# Nanobody designs against the UPF0235 protein ENO00_09000

The target is the bacterial UPF0235 protein ENO00_09000: MISIKETTDGVVFNIRVLPRSSRCEIAGIQNDALKLKITAPPIEGQANEECIRFLSDALGVKRNRISIIAGRKSKNKSVAVTGLTTKDIESIIPT

The starting nanobody, numbered sequentially along its chain, is: QVQLVESGGGLVQPGRSLRLSCAASGYTISNRYMAWYRQAPGKQRELVASINIAGKADYADSVKGRFTISRDNGKNTVYLQMNSLKPEDTAVYYCNVRSDDYWGQGTQVTVSS

Predicted complex (target, then binder):
Amino acid sequence: MISIKETTDGVVFNIRVLPRSSRCEIAGIQNDALKLKITAPPIEGQANEECIRFLSDALGVKRNRISIIAGRKSKNKSVAVTGLTTKDIESIIPT
Amino acid sequence: QVQLVESGGGLVQPGRSLRLSCAASGYTISNRYMAWYRQAPGKQRELVASINIAGKADYADSVKGRFTISRDNGKNTVYLQMNSLKPEDTAVYYCNVRSDDYWGQGTQVTVSS
């Protein structure tokens, strides 16, 4: 079960990043966080940019509506997305 | 680089059906929200249908019950099945990643007797 906080402008949720994967994908939920496989190495700028790009593509929103608000140097990150609801985030989680 | 090619448009009589295709190359659609838009002459481009990475579809009120969006990730292609076509559906139809980064050239759909 993913933990999602609704804010005035959108949502905040947690991701767990698995770097150096063969492809980008959502790998389920771990500890109430959305697990993301990314191809980038675990270098802060590259991994963060790939996470934002992946979520932008998966959720269908422009990159500037997505920010990493905590954990920029960690595999465990908090992400804010403007203009979406809890249902929008839940809709992309594999069953 | 990324290329989106729409096809399947044409001139049809009201009440008939068309199936549009959007073939993507240089870009894998399986992890991407995909959408169909349309633009009639003198009007702004409007969202018609969207499908997310889990297959959840959403539709404009004007096409609900008549249009169906789908994807085939193996063919890297998105479809729009358009049934019970009306003159009001006349437009150029575009597929797009909802992020607005990638637009195809569009395919003309004309519904007229």

All structures and outcomes here are computed rather than measured, so they are plausible but unverified predictions.

## 1. Asn31Leu

The binder's Asn31, in CDR1, hydrogen-bonds to the backbone of target Cys24 and rests against Phe54. Is the Asn31Leu variant predicted to hold the target more tightly?

Seemingly not; its grip loosens. The model cannot place it reliably, but leucine's side chain cannot hydrogen-bond, which may matter. The starting sequence remains the reference, the best design so far and the basis for the next.

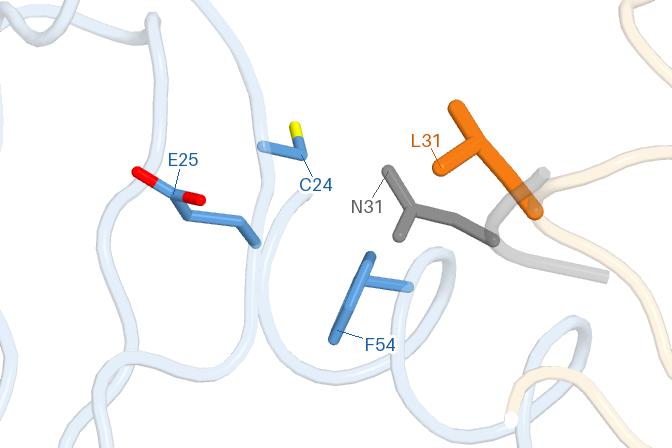
Asn31Leu is shown near target Cys24, Glu25 and Phe54, with the old side chain gray, the new one orange and target residues blue. Each close-up shows one of several predicted models, with close polar atoms joined by dashes; the description keeps to bonds found in a majority of the models.

## 2. Arg98Asn

Arg98, in the binder's CDR3, lies against Gly60 in a target loop. In what direction, if any, would Arg98Asn move predicted binding?

Sharply downward. No dependable bound structure emerges. Perhaps short, polar asparagine cannot replace the nonpolar contact offered by arginine's stem. The mutation is dropped.

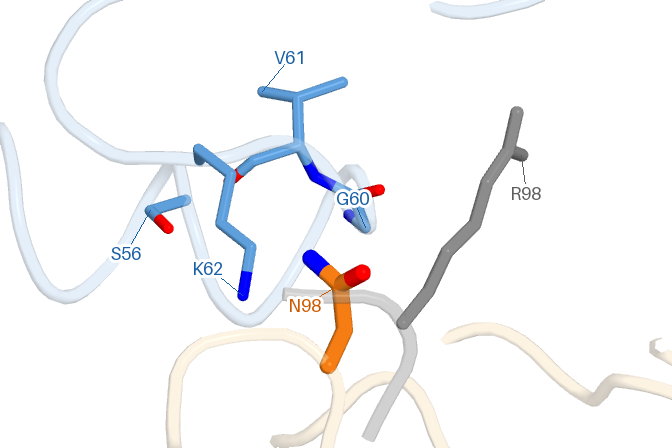
Arg98Asn is shown with target Ser56, Gly60, Val61 and Lys62.

## 3. Ser30Arg

The binder's Ser30, in CDR1, has no consistent contact with the target. Suppose Ser30Arg were introduced. What would happen to predicted binding?

It would likely improve. Arg30 sits near target Arg23, where like charges should repel, so the contacts do not explain the gain. This design becomes the reference.

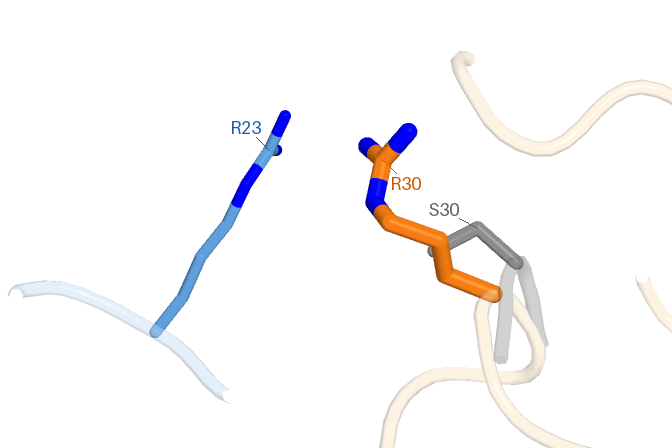
Ser30Arg is shown beside target Arg23.

## 4. Asp100Pro

Asp100, in the binder's CDR3, makes no lasting target contact either. Is the Asp100Pro variant expected to bind more tightly?

Seemingly not; it binds far more weakly in the model, and its placement is uncertain. Proline removes a negative charge and restricts the backbone, either of which could unsettle the loop. Asp100 stays.

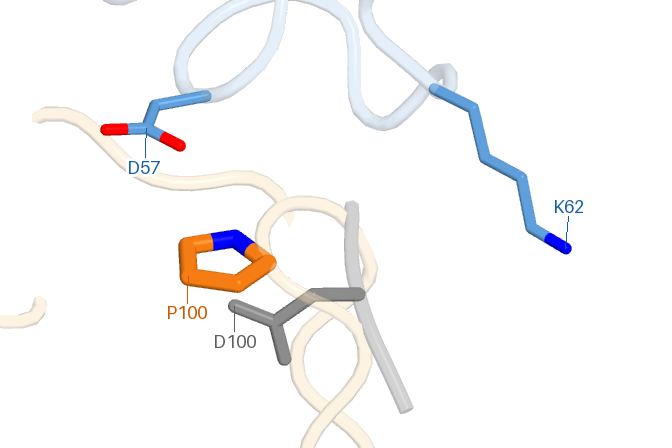
Asp100Pro is shown with target Asp57 and Lys62.

## 5. Ile53Ser

The binder's Ile53, in CDR2, nestles against Ala58 and Ile92, both in target helices. Which way, if any, would Ile53Ser shift predicted binding?

Steeply downward. Serine hardly reaches either residue, and binder Arg32 now lies near the like-charged target Arg53. This hydrophobic patch probably needs a substantial nonpolar side chain to cover it. Ile53 is retained.

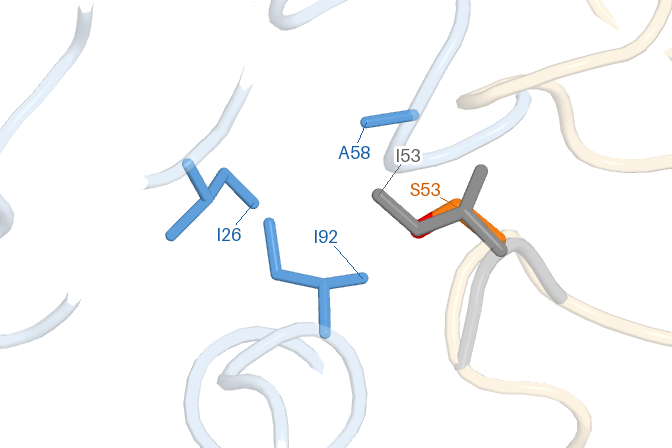
Ile53Ser is shown with target Ile26, Ala58 and Ile92.

## 6. Asn31Leu with Arg30 present

In the current reference, binder Asn31 still contacts target Cys24 and Phe54, and also forms a backbone-to-backbone hydrogen bond with Ala58. Suppose Asn31Leu were introduced now. What would happen to modelled binding?

It would probably weaken. Leucine touches target Cys24, Glu25 and Phe54 but keeps neither hydrogen bond. Binder Arg30 picks up a bond to the Cys24 backbone, apparently without making up the loss. The reference is unchanged.

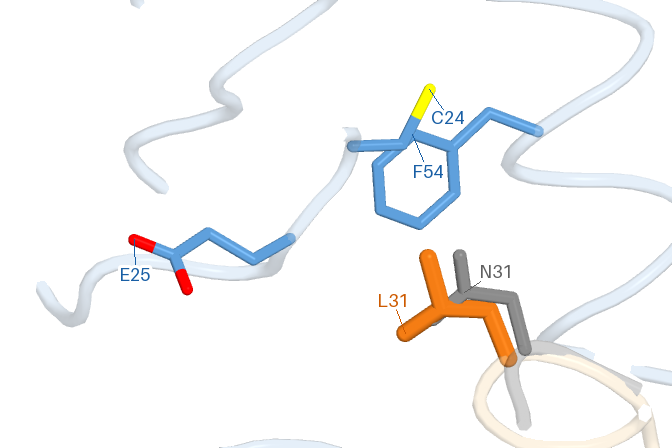
Asn31Leu is shown with target Cys24, Glu25 and Phe54.

## 7. Arg32Lys

The binder's Arg32, in CDR1, leans on Asp57 in a target helix and forms a salt bridge with it. Does the model give the Arg32Lys variant a tighter hold?

Seemingly yes. Lysine preserves both the packing and the salt bridge, so the contacts leave the gain unexplained, though its smaller charged tip may fit more easily. Lys32 joins the reference.

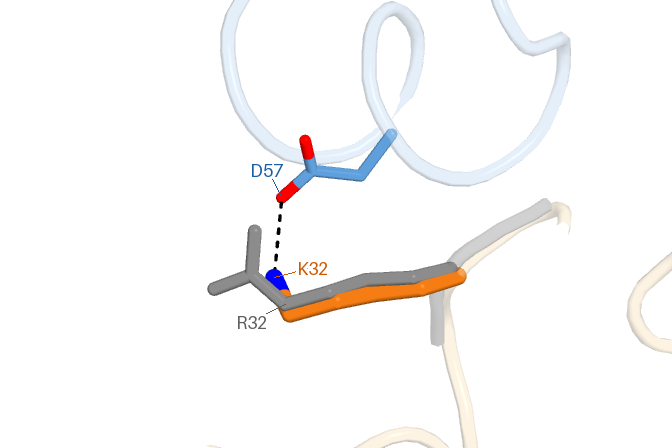
Arg32Lys is shown beside target Asp57.

## 8. Ala54Tyr

Ala54, in the binder's CDR2, touches target Ile92. In what direction, if any, would Ala54Tyr move computed binding?

Downward. Tyrosine spreads across target Ser91, Ile92, Ile93 and Pro94 and hydrogen-bonds to the Ile92 backbone. However, binder Asn52 loses its hydrogen bonds to Ser91, and binder Asn31 its bond to Ala58. The large ring probably pushes the binder out of position. Ala54 stays.

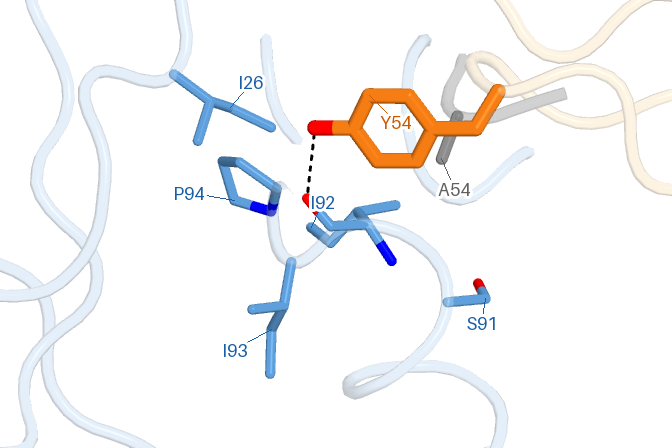
Ala54Tyr is shown with target Ile26, Ser91, Ile92, Ile93 and Pro94.

## 9. Arg98Pro

The binder's Arg98 still rests on target Gly60. Suppose Arg98Pro were introduced. How would predicted binding respond?

It would likely strengthen. Proline keeps the Gly60 contact, and binder Lys56 now reaches target Ser91. Binder Ser99 leaves target Val61, and binder Asp101 loses a salt bridge with target Lys62. Unlike asparagine, proline offers a nonpolar surface, and it may also stiffen CDR3 in a useful shape. Pro98 is carried forward.

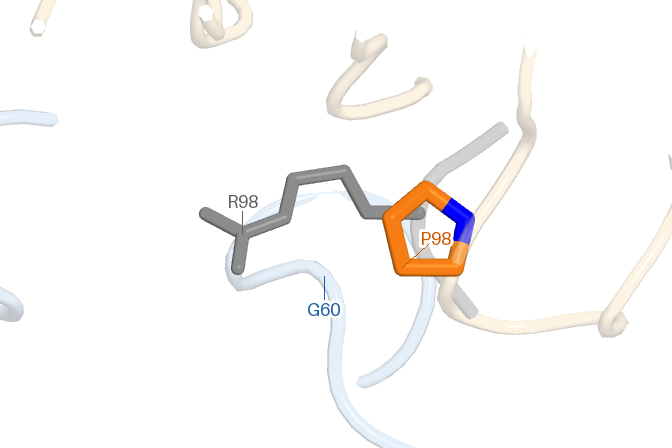
Arg98Pro is shown beside target Gly60.

## 10. Asp100Arg

Binder Asp100 now forms a salt bridge with target Arg63 while lying near the like-charged Asp57. Is the Asp100Arg variant predicted to grip more firmly?

Seemingly not; its grip slackens. Arginine pairs with target Asp57 but approaches the positive Arg53. Binder Asn31 also loses target Cys24 and Phe54, and binder Arg30 moves away from Arg23. Reversing the charge seems to trade one repulsion for another while disturbing CDR1. The reference keeps Asp100.

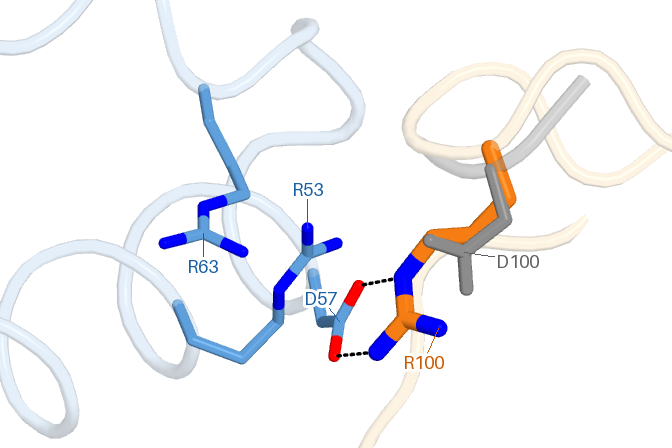
Asp100Arg is shown with target Arg53, Asp57 and Arg63.

## 11. Ala54Ile

The binder's Ala54 still contacts target Ile92. Where, if anywhere, would Ala54Ile take predicted binding?

Nowhere much; it stays about level. Ile54 touches target Ile92 and Pro94, and binder Asp101 regains its salt bridge with Lys62, but binder Ile53 loses Ile92. The gains and loss may simply cancel. The mutation is not adopted.

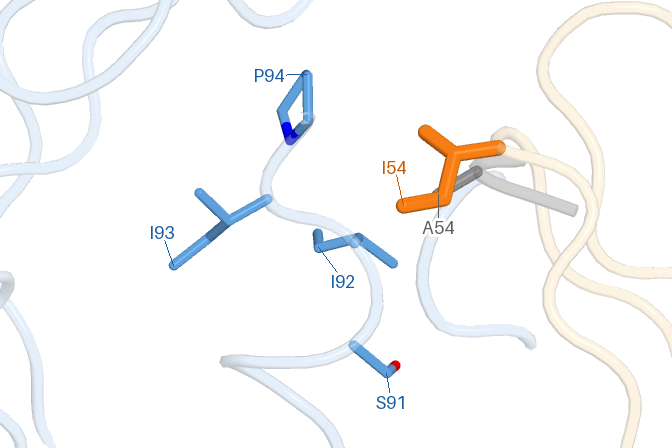
Ala54Ile is shown with target Ser91, Ile92, Ile93 and Pro94.

## 12. Asn31Thr + Lys56Arg

Binder Asn31 contacts target Cys24, Phe54 and Ala58, while binder Lys56, in CDR2, touches target Ser91. Suppose Asn31Thr + Lys56Arg were introduced. What would the model expect of binding?

It would likely improve. Thr31 keeps the Phe54 contact and the Ala58 backbone bond. The Cys24 bond passes to binder Arg30, which also settles against target Arg23. Arg56 adds hydrogen bonds to the backbone of target Ser91 and Ile93, a role suited to its broad guanidinium group. These gains may outweigh binder Lys32 nearing target Arg53. Neither mutation can be credited alone, and both enter the reference.

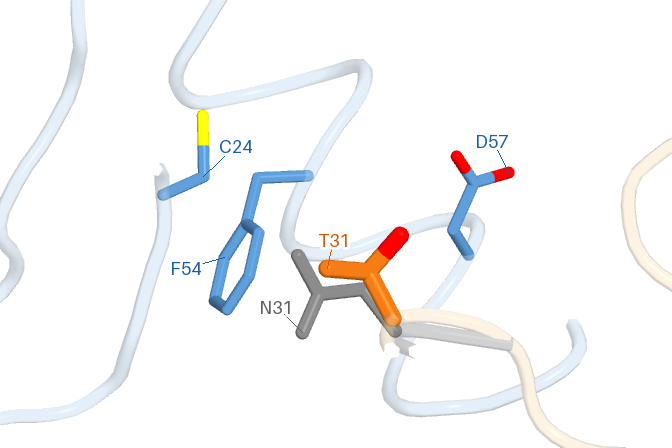
The Asn31Thr mutation is shown with target Cys24, Phe54 and Asp57.

## 13. Ser99Tyr

The binder's Ser99, in CDR3, hydrogen-bonds to target Asp57 and lies against Gly60. Is the Ser99Tyr variant expected to hold on more tightly?

Seemingly not; its predicted hold is far weaker, and no trustworthy bound arrangement appears. Tyrosine also has a hydroxyl, but its ring probably needs too much room and puts that group beyond serine's position. Ser99 remains.

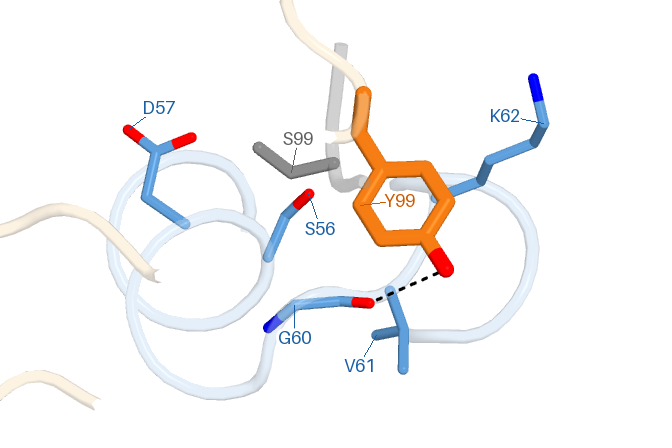
Ser99Tyr is shown with target Ser56, Asp57, Gly60, Val61 and Lys62.

## 14. Thr31Arg + Tyr33Val

Binder Thr31 contacts target Phe54 and Ala58. Binder Tyr33, also in CDR1, bonds backbone to backbone with target Asp57 and covers Leu59 and Gly60. In what direction, if any, would Thr31Arg + Tyr33Val move predicted binding?

Far downward. Val33 preserves tyrosine's contacts. Arg31 touches target Cys24 and Phe54 and bonds to the Cys24 backbone, but lacks the Ala58 bond, while binder Arg30 loses Arg23 and Cys24. Arg31 may be displacing its neighbor, although the mutations' effects cannot be separated. Both are discarded.

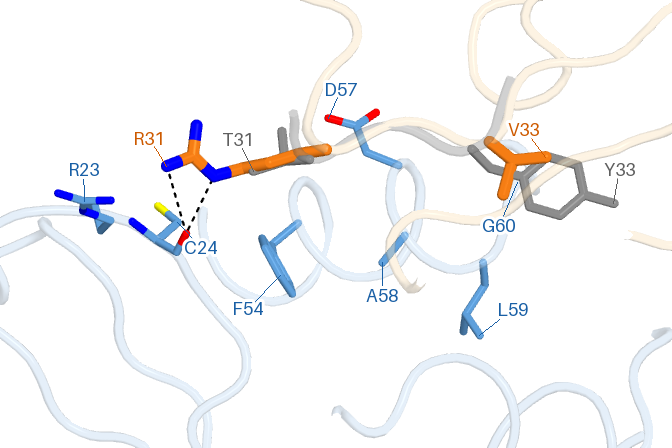
Thr31Arg + Tyr33Val is shown with target Arg23, Cys24, Phe54, Asp57, Ala58, Leu59 and Gly60.

## 15. Thr31Asn + Ser99Leu

Binder Thr31 meets target Phe54 and Ala58, and binder Ser99 meets Asp57 and Gly60. Suppose Thr31Asn + Ser99Leu were introduced. What would become of computed binding?

It would probably weaken greatly. Asn31 keeps Phe54 and takes the Cys24 bond from binder Arg30, but lacks the Ala58 bond. Leu99 touches target Gly60 and Val61 without bonding to Asp57. Binder Tyr33 loses target Leu59, and binder Lys32 moves away from Arg53. Bulk at position 99 is a plausible cause, given Ser99Tyr, but either mutation could contribute. Neither is kept.

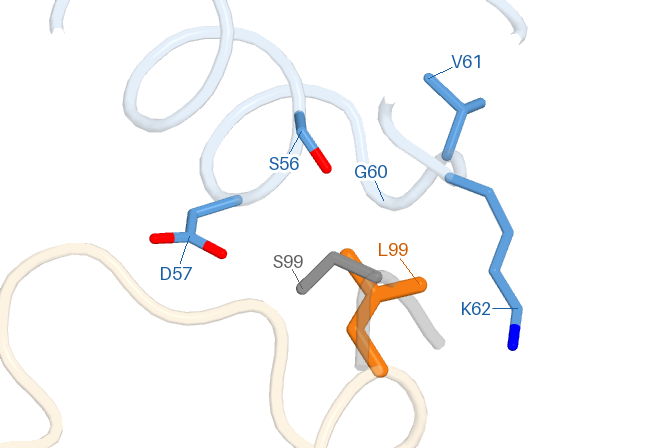
The Ser99Leu mutation is shown with target Ser56, Asp57, Gly60, Val61 and Lys62.

## 16. Tyr33Leu

The binder's Tyr33 makes its backbone bond with target Asp57 and lies over Leu59 and Gly60. Does the Tyr33Leu variant have a tighter predicted grip?

Seemingly yes. Leucine makes the same contacts, so they do not account for the improvement. Valine kept them too, in a pair that fared badly, so leucine's particular shape may matter. This design becomes the reference.

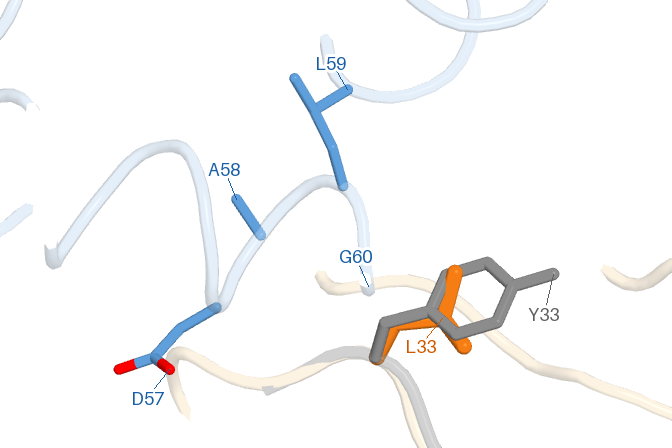
Tyr33Leu is shown with target Asp57, Ala58, Leu59 and Gly60.

## What the predictions favor

The best design combines Ser30Arg + Asn31Thr + Arg32Lys + Tyr33Leu + Lys56Arg + Arg98Pro. It has a confidently modelled interface and is predicted to bind far better than the start.

Its sequence is: QVQLVESGGGLVQPGRSLRLSCAASGYTIRTKLMAWYRQAPGKQRELVASINIAGRADYADSVKGRFTISRDNGKNTVYLQMNSLKPEDTAVYYCNVPSDDYWGQGTQVTVSS

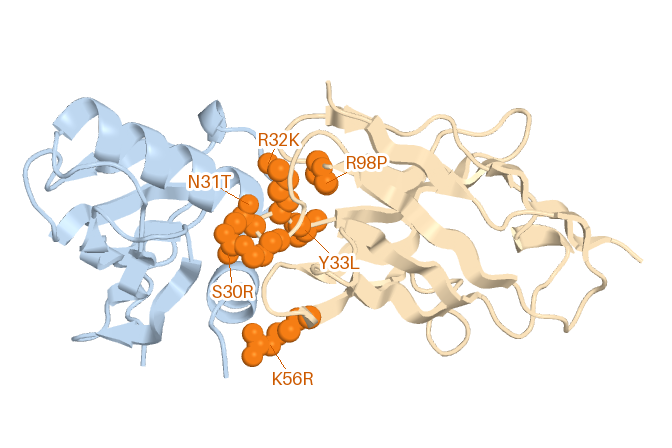
The final complex is shown with the target pale blue, the binder pale orange and side chains that differ from the start as orange spheres.

In CDR1, the predictions favor Arg30 reaching the target's Cys24 backbone and a small polar residue at 31 against Phe54. Binder position 32 suits lysine, paired with target Asp57, and position 33 suits leucine over Leu59 and Gly60. Backbone hydrogen bonds to target Asp57 and Ala58 anchor this loop.

In CDR2, they favor hydrophobic Ile53 against target Ile26, Ala58 and Ile92, with alanine sufficient at 54. Binder Asn52 and Arg56 supply hydrogen bonds around target Ser91.

In CDR3, they favor Pro98 on target Gly60, a small serine at 99 bonding to Asp57, and an acidic residue at 100, which pairs with target Arg53 in the final model.

They argue against leucine at binder position 31, serine at 53, asparagine at 98, tyrosine at 54, bulk at 99, and proline or arginine at 100. Added contact tends not to help when it costs neighboring residues their own.